Mutating an antibody Fv against the FAD assembly factor SdhE

The antibody covered a largely helical face of bacterial SdhE. On one side lay a neighbouring arginine and glutamate, approached mainly by the heavy chain. On the other, a helix with acidic residues at its start and nonpolar ones further along met the light chain and the tip of CDR-H3.

Target sequence: MTGTTRSSAGLDARRRRILYRSWHRGTREMDLLMGRFADKLIADMSDEDVADFEQLIEVEDPDLFGWLASGIPAPEYDTPIFHRFRQFQMSGEGVPDL

Starting antibody: VH: EVQLQQFGAELVKPGASVKISCKASGYTFTVYIIDWVKQSHGKSLEWIGDINTLEGDTVYNQKFKGKATLTVDKSSSTAYMELRSLTSEDTAIYYCARLFFMKMDHWGQGTSVTVSS VL: DIVMTQSPSSLSVSAGEKVTMSCKSSQSLQYSKYKFFTLAWYQQKPGQPPKLLISGGDIRESGVPDRFTGSGSGTDFTLTISSVQAEDLAVYYCQNGYEGSTTFGAGTKLELK

Nothing here was measured: the structures were computed, and every statement about binding was inferred from them. Numbering is sequential along each chain and follows no antibody scheme. Antibody residues are marked heavy or light, and all others belong to SdhE. Each design was made from the working design, the best one up to that point, and compared with it.

1. Light Y34R replaced a CDR-L1 tyrosine that lay against target Asp63, Trp67 and Ala74. For this variant, predicted affinity fell relative to the working design. The arginine formed salt bridges with Glu60 and Asp63 and touched Pro62, but the antibody shifted, and the losses included the salt bridge from heavy Asp57 to Arg28. The new charge pairs apparently did not make up for the ring's packing and the disturbed pose.

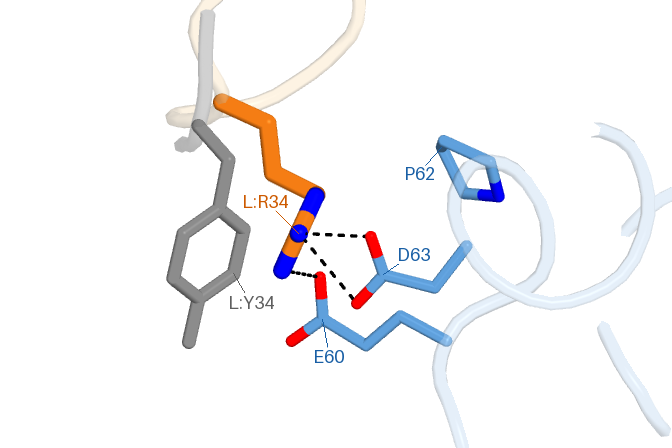
Light Y34R near target Glu60, Pro62 and Asp63, with the old binder laid onto the new pose, the old side chain gray, the new one orange and target residues blue. These views use one predicted model apiece and draw its polar contacts as dashes; the discussion ignores those that don't recur across predictions.

2. Light F36L/Y98H changed two aromatic residues: the CDR-L1 phenylalanine had covered target Phe65, Gly66 and Ala69, and the CDR-L3 tyrosine had rested on Pro62. The computed verdict was greatly reduced binding. No reliable pose emerged. Broad rings probably suited the shallow surface left by glycine, alanine and proline, although neither mutation could be blamed alone.

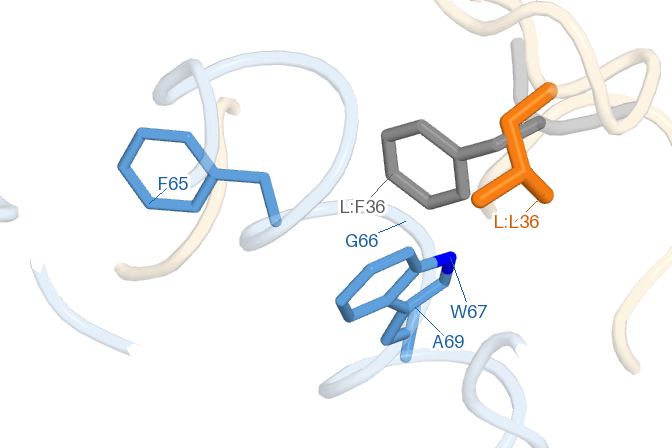
Light F36L with target Phe65, Gly66, Trp67 and Ala69.

3. Heavy I33T put threonine in place of a CDR-H1 isoleucine that packed against target Arg28 and Glu29. The main finding was a much weaker predicted interaction. The antibody could not be placed with confidence. Charged side chains have nonpolar stems, and the smaller, more polar threonine may have covered these poorly.

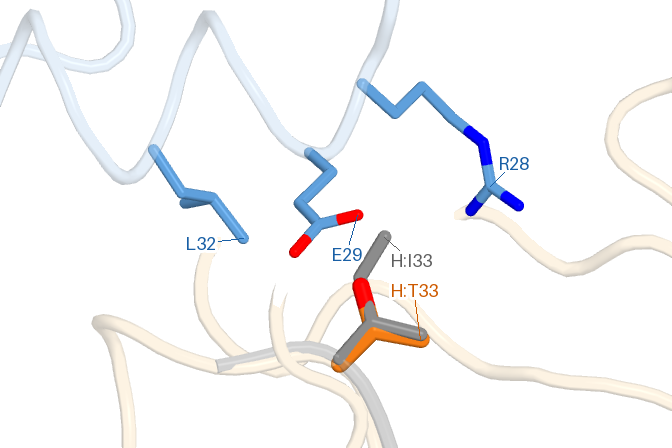
Heavy I33T laid onto the earlier design's pose, beside target Arg28, Glu29 and Leu32.

4. Heavy D50E/light Y34H lengthened the CDR-H2 acid that paired with target Arg28 and shrank the ring lying on Asp63, Trp67 and Ala74. Modelled affinity dropped far below that of the working design. Without a trustworthy pose, the cause stayed open. An extra methylene could have misplaced the carboxylate despite the conserved charge, histidine could have packed less well, or both.

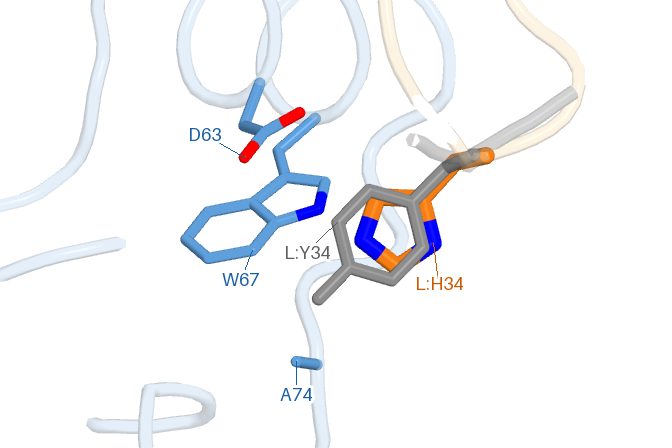
Light Y34H laid onto the earlier design's pose, with target Asp63, Trp67 and Ala74.

5. Heavy T30E/I33V altered a CDR-H1 threonine that grazed target Leu32 and Arg36, along with the isoleucine on Arg28 and Glu29. The verdict on the pair was sharply reduced predicted binding, and no dependable complex formed. Valine is nonpolar but a carbon smaller, so together with design 3 this hinted that heavy position 33 needed isoleucine's full reach. The glutamate could also have contributed.

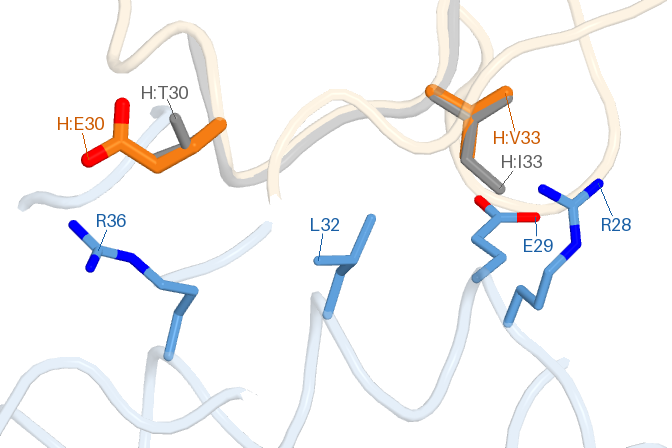
Heavy T30E/I33V laid onto the earlier design's pose, with target Arg28, Glu29, Leu32 and Arg36.

6. Heavy L54Q exchanged a CDR-H2 leucine that sat against target Gly3, Trp23 and Leu32. The point to note was that it weakened the modelled interaction. Glutamine gave up those contacts and only brushed Arg36. A polar amide was probably a poor match for the greasy patch made by the target's tryptophan and leucine.

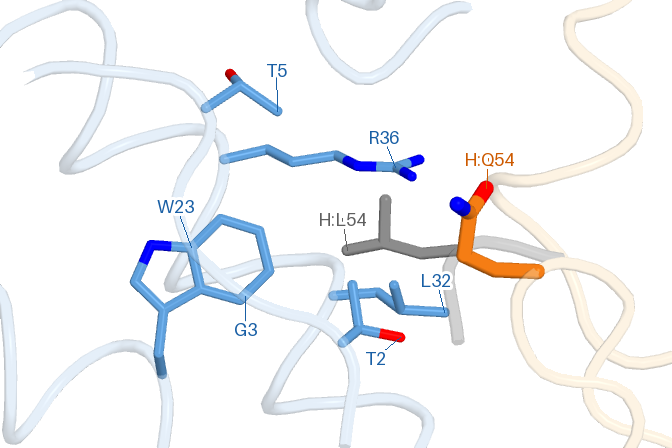
Heavy L54Q with target Gly3, Trp23, Leu32 and Arg36.

7. Heavy L99T changed the leucine at the base of CDR-H3, which leaned on target Glu29. For this variant, expected affinity fell steeply, and the pose was too uncertain to read. Glu29 had also been hydrogen-bonded to the backbone of heavy Phe101 and heavy Met102, so a larger nonpolar side chain may have sheltered those bonds or held the loop in shape.

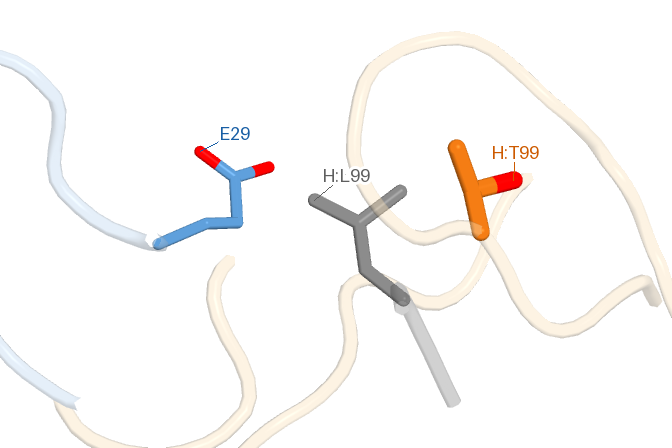
Heavy L99T beside target Glu29.

8. Heavy D57W substituted tryptophan for a CDR-H2 aspartate that formed a salt bridge with target Arg28. The prediction came out as much poorer binding. No convincing pose was found. The lost charge could have mattered, as could the difficulty of fitting an indole beside an arginine already surrounded by antibody side chains.

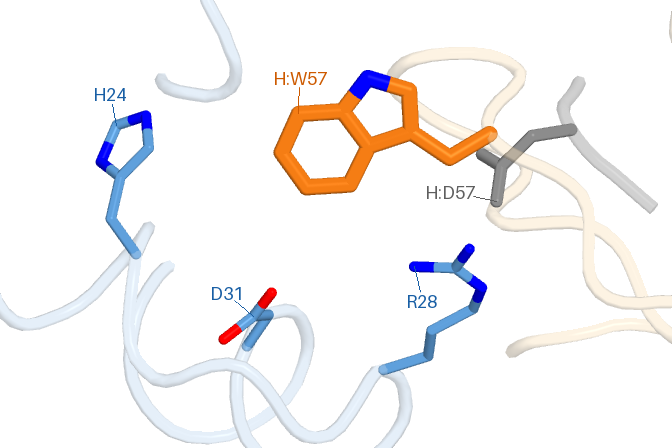
Heavy D57W with target His24, Arg28 and Asp31.

9. Heavy F101V shortened a CDR-H3 residue whose ring touched target Leu33, Leu68, Ala69, Gln89 and Met90, and whose backbone bonded to Glu29. What stood out was a far stronger predicted interaction, and this became the working design. Valine kept the backbone bond and packed against Phe65 and Leu68, while heavy Phe100 gained Leu33 and light Tyr98 gained Thr27. The smaller residue probably let its neighbours seat better, even though the ring had reached more of the target.

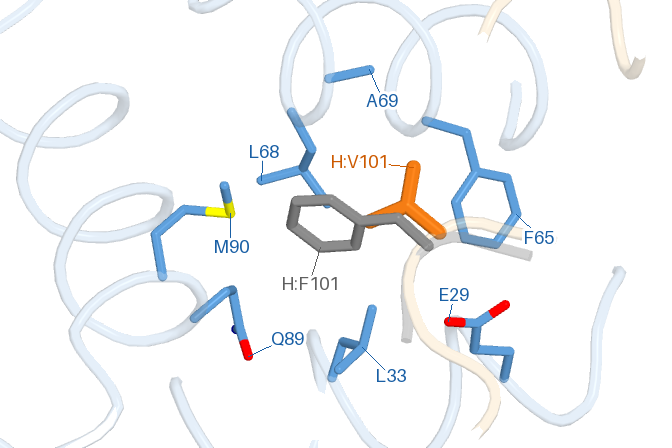
Heavy F101V among target Glu29, Leu33, Phe65, Leu68, Ala69, Gln89 and Met90.

10. Heavy L99N/light Y31R replaced the leucine on target Glu29 and a CDR-L1 tyrosine on Pro62. Relative to the new working design, computed affinity fell a long way. The model gave no firm placement. The result agreed with design 7 in suggesting that small polar residues did not suit heavy position 99, but removing the ring from Pro62 was also a plausible cause.

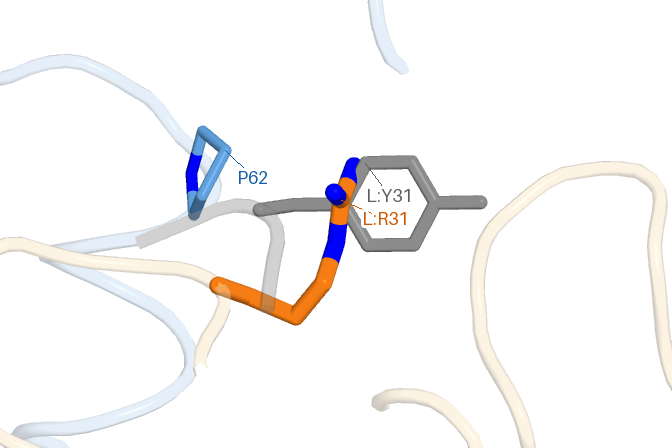
Light Y31R beside target Pro62.

11. Heavy D57Q neutralised the aspartate near target Arg28, a contact that had become marginal in the working design. The verdict was essentially unchanged predicted binding, and the mutation was not kept. Glutamine likewise only skimmed Arg28. The charge seemed dispensable here, which pointed toward bulk as the trouble in design 8, though that design had started from an intact salt bridge.

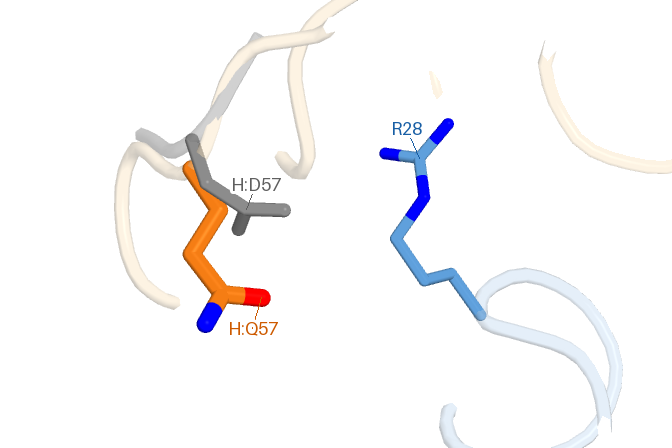
Heavy D57Q beside target Arg28.

12. Heavy T30D placed an acid where threonine now hydrogen-bonded to target Arg36. The upshot was that it left the modelled interaction about where it was, so threonine stayed. Aspartate made a salt bridge with Arg36, while heavy Glu55 lost contact with Thr2 and light Tyr98 with Thr27. Those losses may have offset the gain, or an ion pair at the rim may have been worth little more than a hydrogen bond.

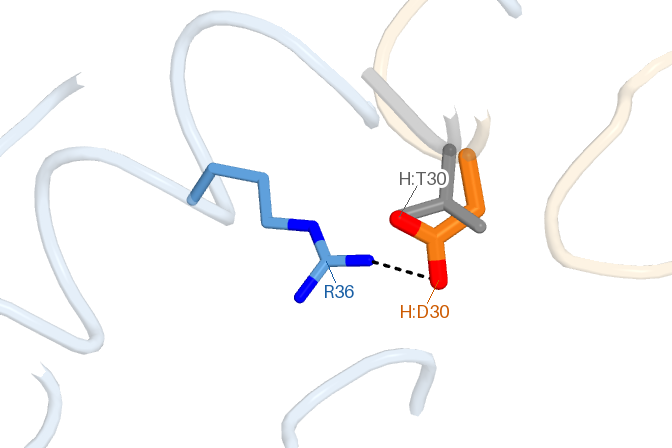
Heavy T30D beside target Arg36.

13. Heavy T28Y/L99I changed a CDR-H1 threonine in faint contact with target Arg36 and Gly94, and the leucine on Glu29. Predicted affinity stayed roughly level, and neither mutation was carried forward. Tyrosine lay against Arg36, isoleucine scarcely reached Glu29, and light Glu99 gained a bond to the Glu29 backbone. Heavy Tyr32 lost its bond to Gln89, and light Tyr98 left Thr27 and Pro62. Heavy position 99 seemed to tolerate a nonpolar residue of equal size, although opposing effects could have cancelled.

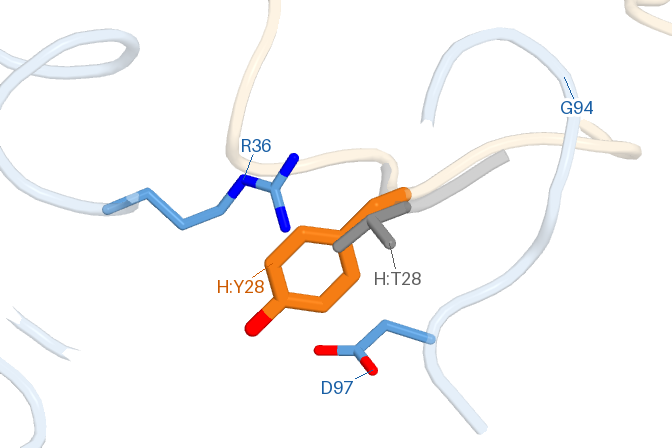
Heavy T28Y with target Arg36, Gly94 and Asp97.

14. Heavy L54K/F100W replaced the leucine on target Trp23 and Leu32 and the CDR-H3 phenylalanine on Leu33, Gln89 and Met90. The computed verdict was heavily reduced binding. Lysine still lay along Trp23 and Leu32 and bonded to the Gly3 backbone, but its positive charge came close to Arg36. Tryptophan lost Leu33, and heavy Val59 came away from Arg28. Charge repulsion and a poorly fitting indole were both credible causes.

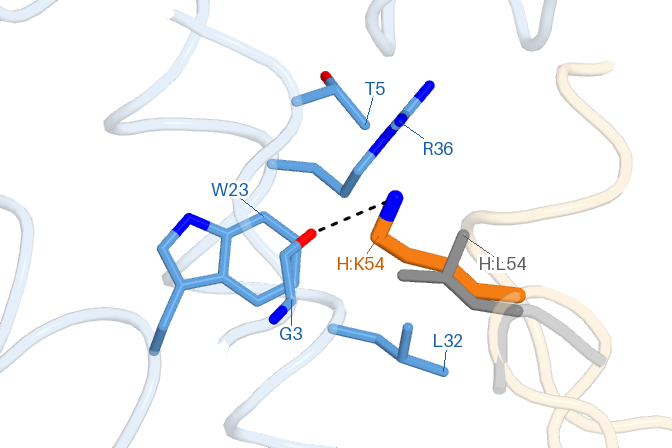
Heavy L54K with target Gly3, Trp23, Leu32 and Arg36.

15. Heavy L54Y/M102F put rings in place of the same leucine and of a CDR-H3 methionine, which touched target Phe65 and bonded through its backbone to Glu29. The chief result was a greatly weakened predicted interaction. Tyrosine kept Trp23 and Leu32 and added Thr5 and Arg36. Phenylalanine still met Phe65, but the backbone bond to Glu29 disappeared, as did light-chain contacts with Asp63, Phe65 and Ala74. The added bulk, at either site, may have pried CDR-L1 away.

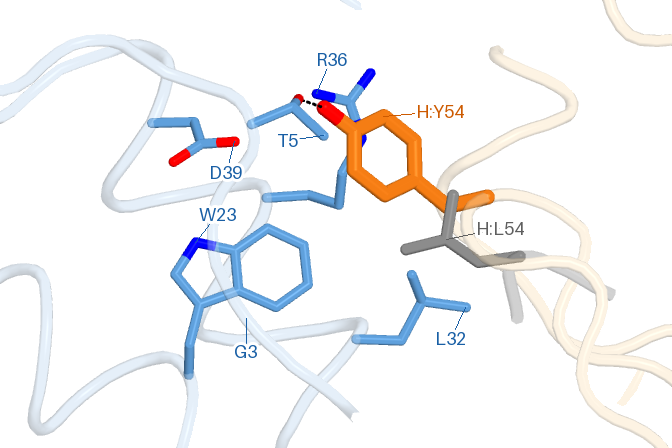
Heavy L54Y with target Thr5, Trp23, Leu32 and Arg36.

16. Heavy V31G/M102L removed a CDR-H1 side chain resting on target Arg36 and exchanged the methionine on Phe65. For this variant, predicted affinity rose, and both mutations were kept. Glycine made only glancing contact with Leu32 and Arg36, while leucine preserved the Phe65 packing and the backbone bond to Glu29. Light Tyr98 gained Phe65, and heavy Tyr32 lost its bond to Gln89. Leucine may have tightened the fit around Phe65, or glycine may have eased CDR-H1; their effects were not separated.

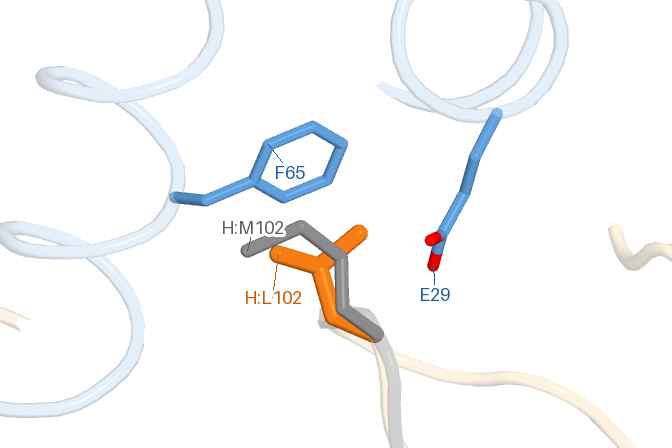
Heavy M102L with target Glu29 and Phe65.

The best design overall was design 16, which carried heavy V31G/F101V/M102L and an unchanged light chain. It was predicted to bind far better than the starting antibody, and its interface was modelled with confidence.

Final antibody: VH: EVQLQQFGAELVKPGASVKISCKASGYTFTGYIIDWVKQSHGKSLEWIGDINTLEGDTVYNQKFKGKATLTVDKSSSTAYMELRSLTSEDTAIYYCARLFVLKMDHWGQGTSVTVSS VL: DIVMTQSPSSLSVSAGEKVTMSCKSSQSLQYSKYKFFTLAWYQQKPGQPPKLLISGGDIRESGVPDRFTGSGSGTDFTLTISSVQAEDLAVYYCQNGYEGSTTFGAGTKLELK

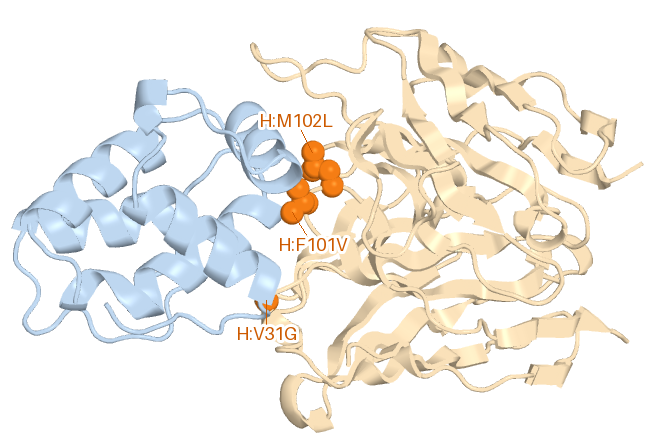
The whole final complex, with SdhE pale blue, the antibody pale orange and the side chains that differ from the start as orange spheres.

Against this face of SdhE, the predictions favoured compact nonpolar residues at the tip of CDR-H3. Heavy Val101 and heavy Leu102 packed on target Phe65 while their backbones bonded to Glu29, with heavy Phe100 alongside on Leu33, Gln89 and Met90. Of the retained mutations, only the valine was shown to help on its own. The predictions also favoured sizeable aliphatic residues nearby: heavy Ile33 over Arg28 and Glu29, leucine or perhaps isoleucine at heavy position 99, and heavy Leu54 on Trp23 and Leu32.

The preferred models held target Arg28 in salt bridges with heavy Asp50 and light Glu99, and kept aromatic rings at light positions 31, 34, 36 and 98 along the helix bearing Pro62 and Phe65. Support for these came mostly from contacts and paired mutations. Adding an acid at heavy position 30 with aspartate, or removing one at heavy position 57 with glutamine, made little predicted difference. The changes to avoid were polar replacements for the aliphatic contacts, arginine at light position 34 and tryptophan at heavy position 57, along with, less certainly, positive charge near target Arg36 and extra bulk at heavy positions 54, 100 and 102.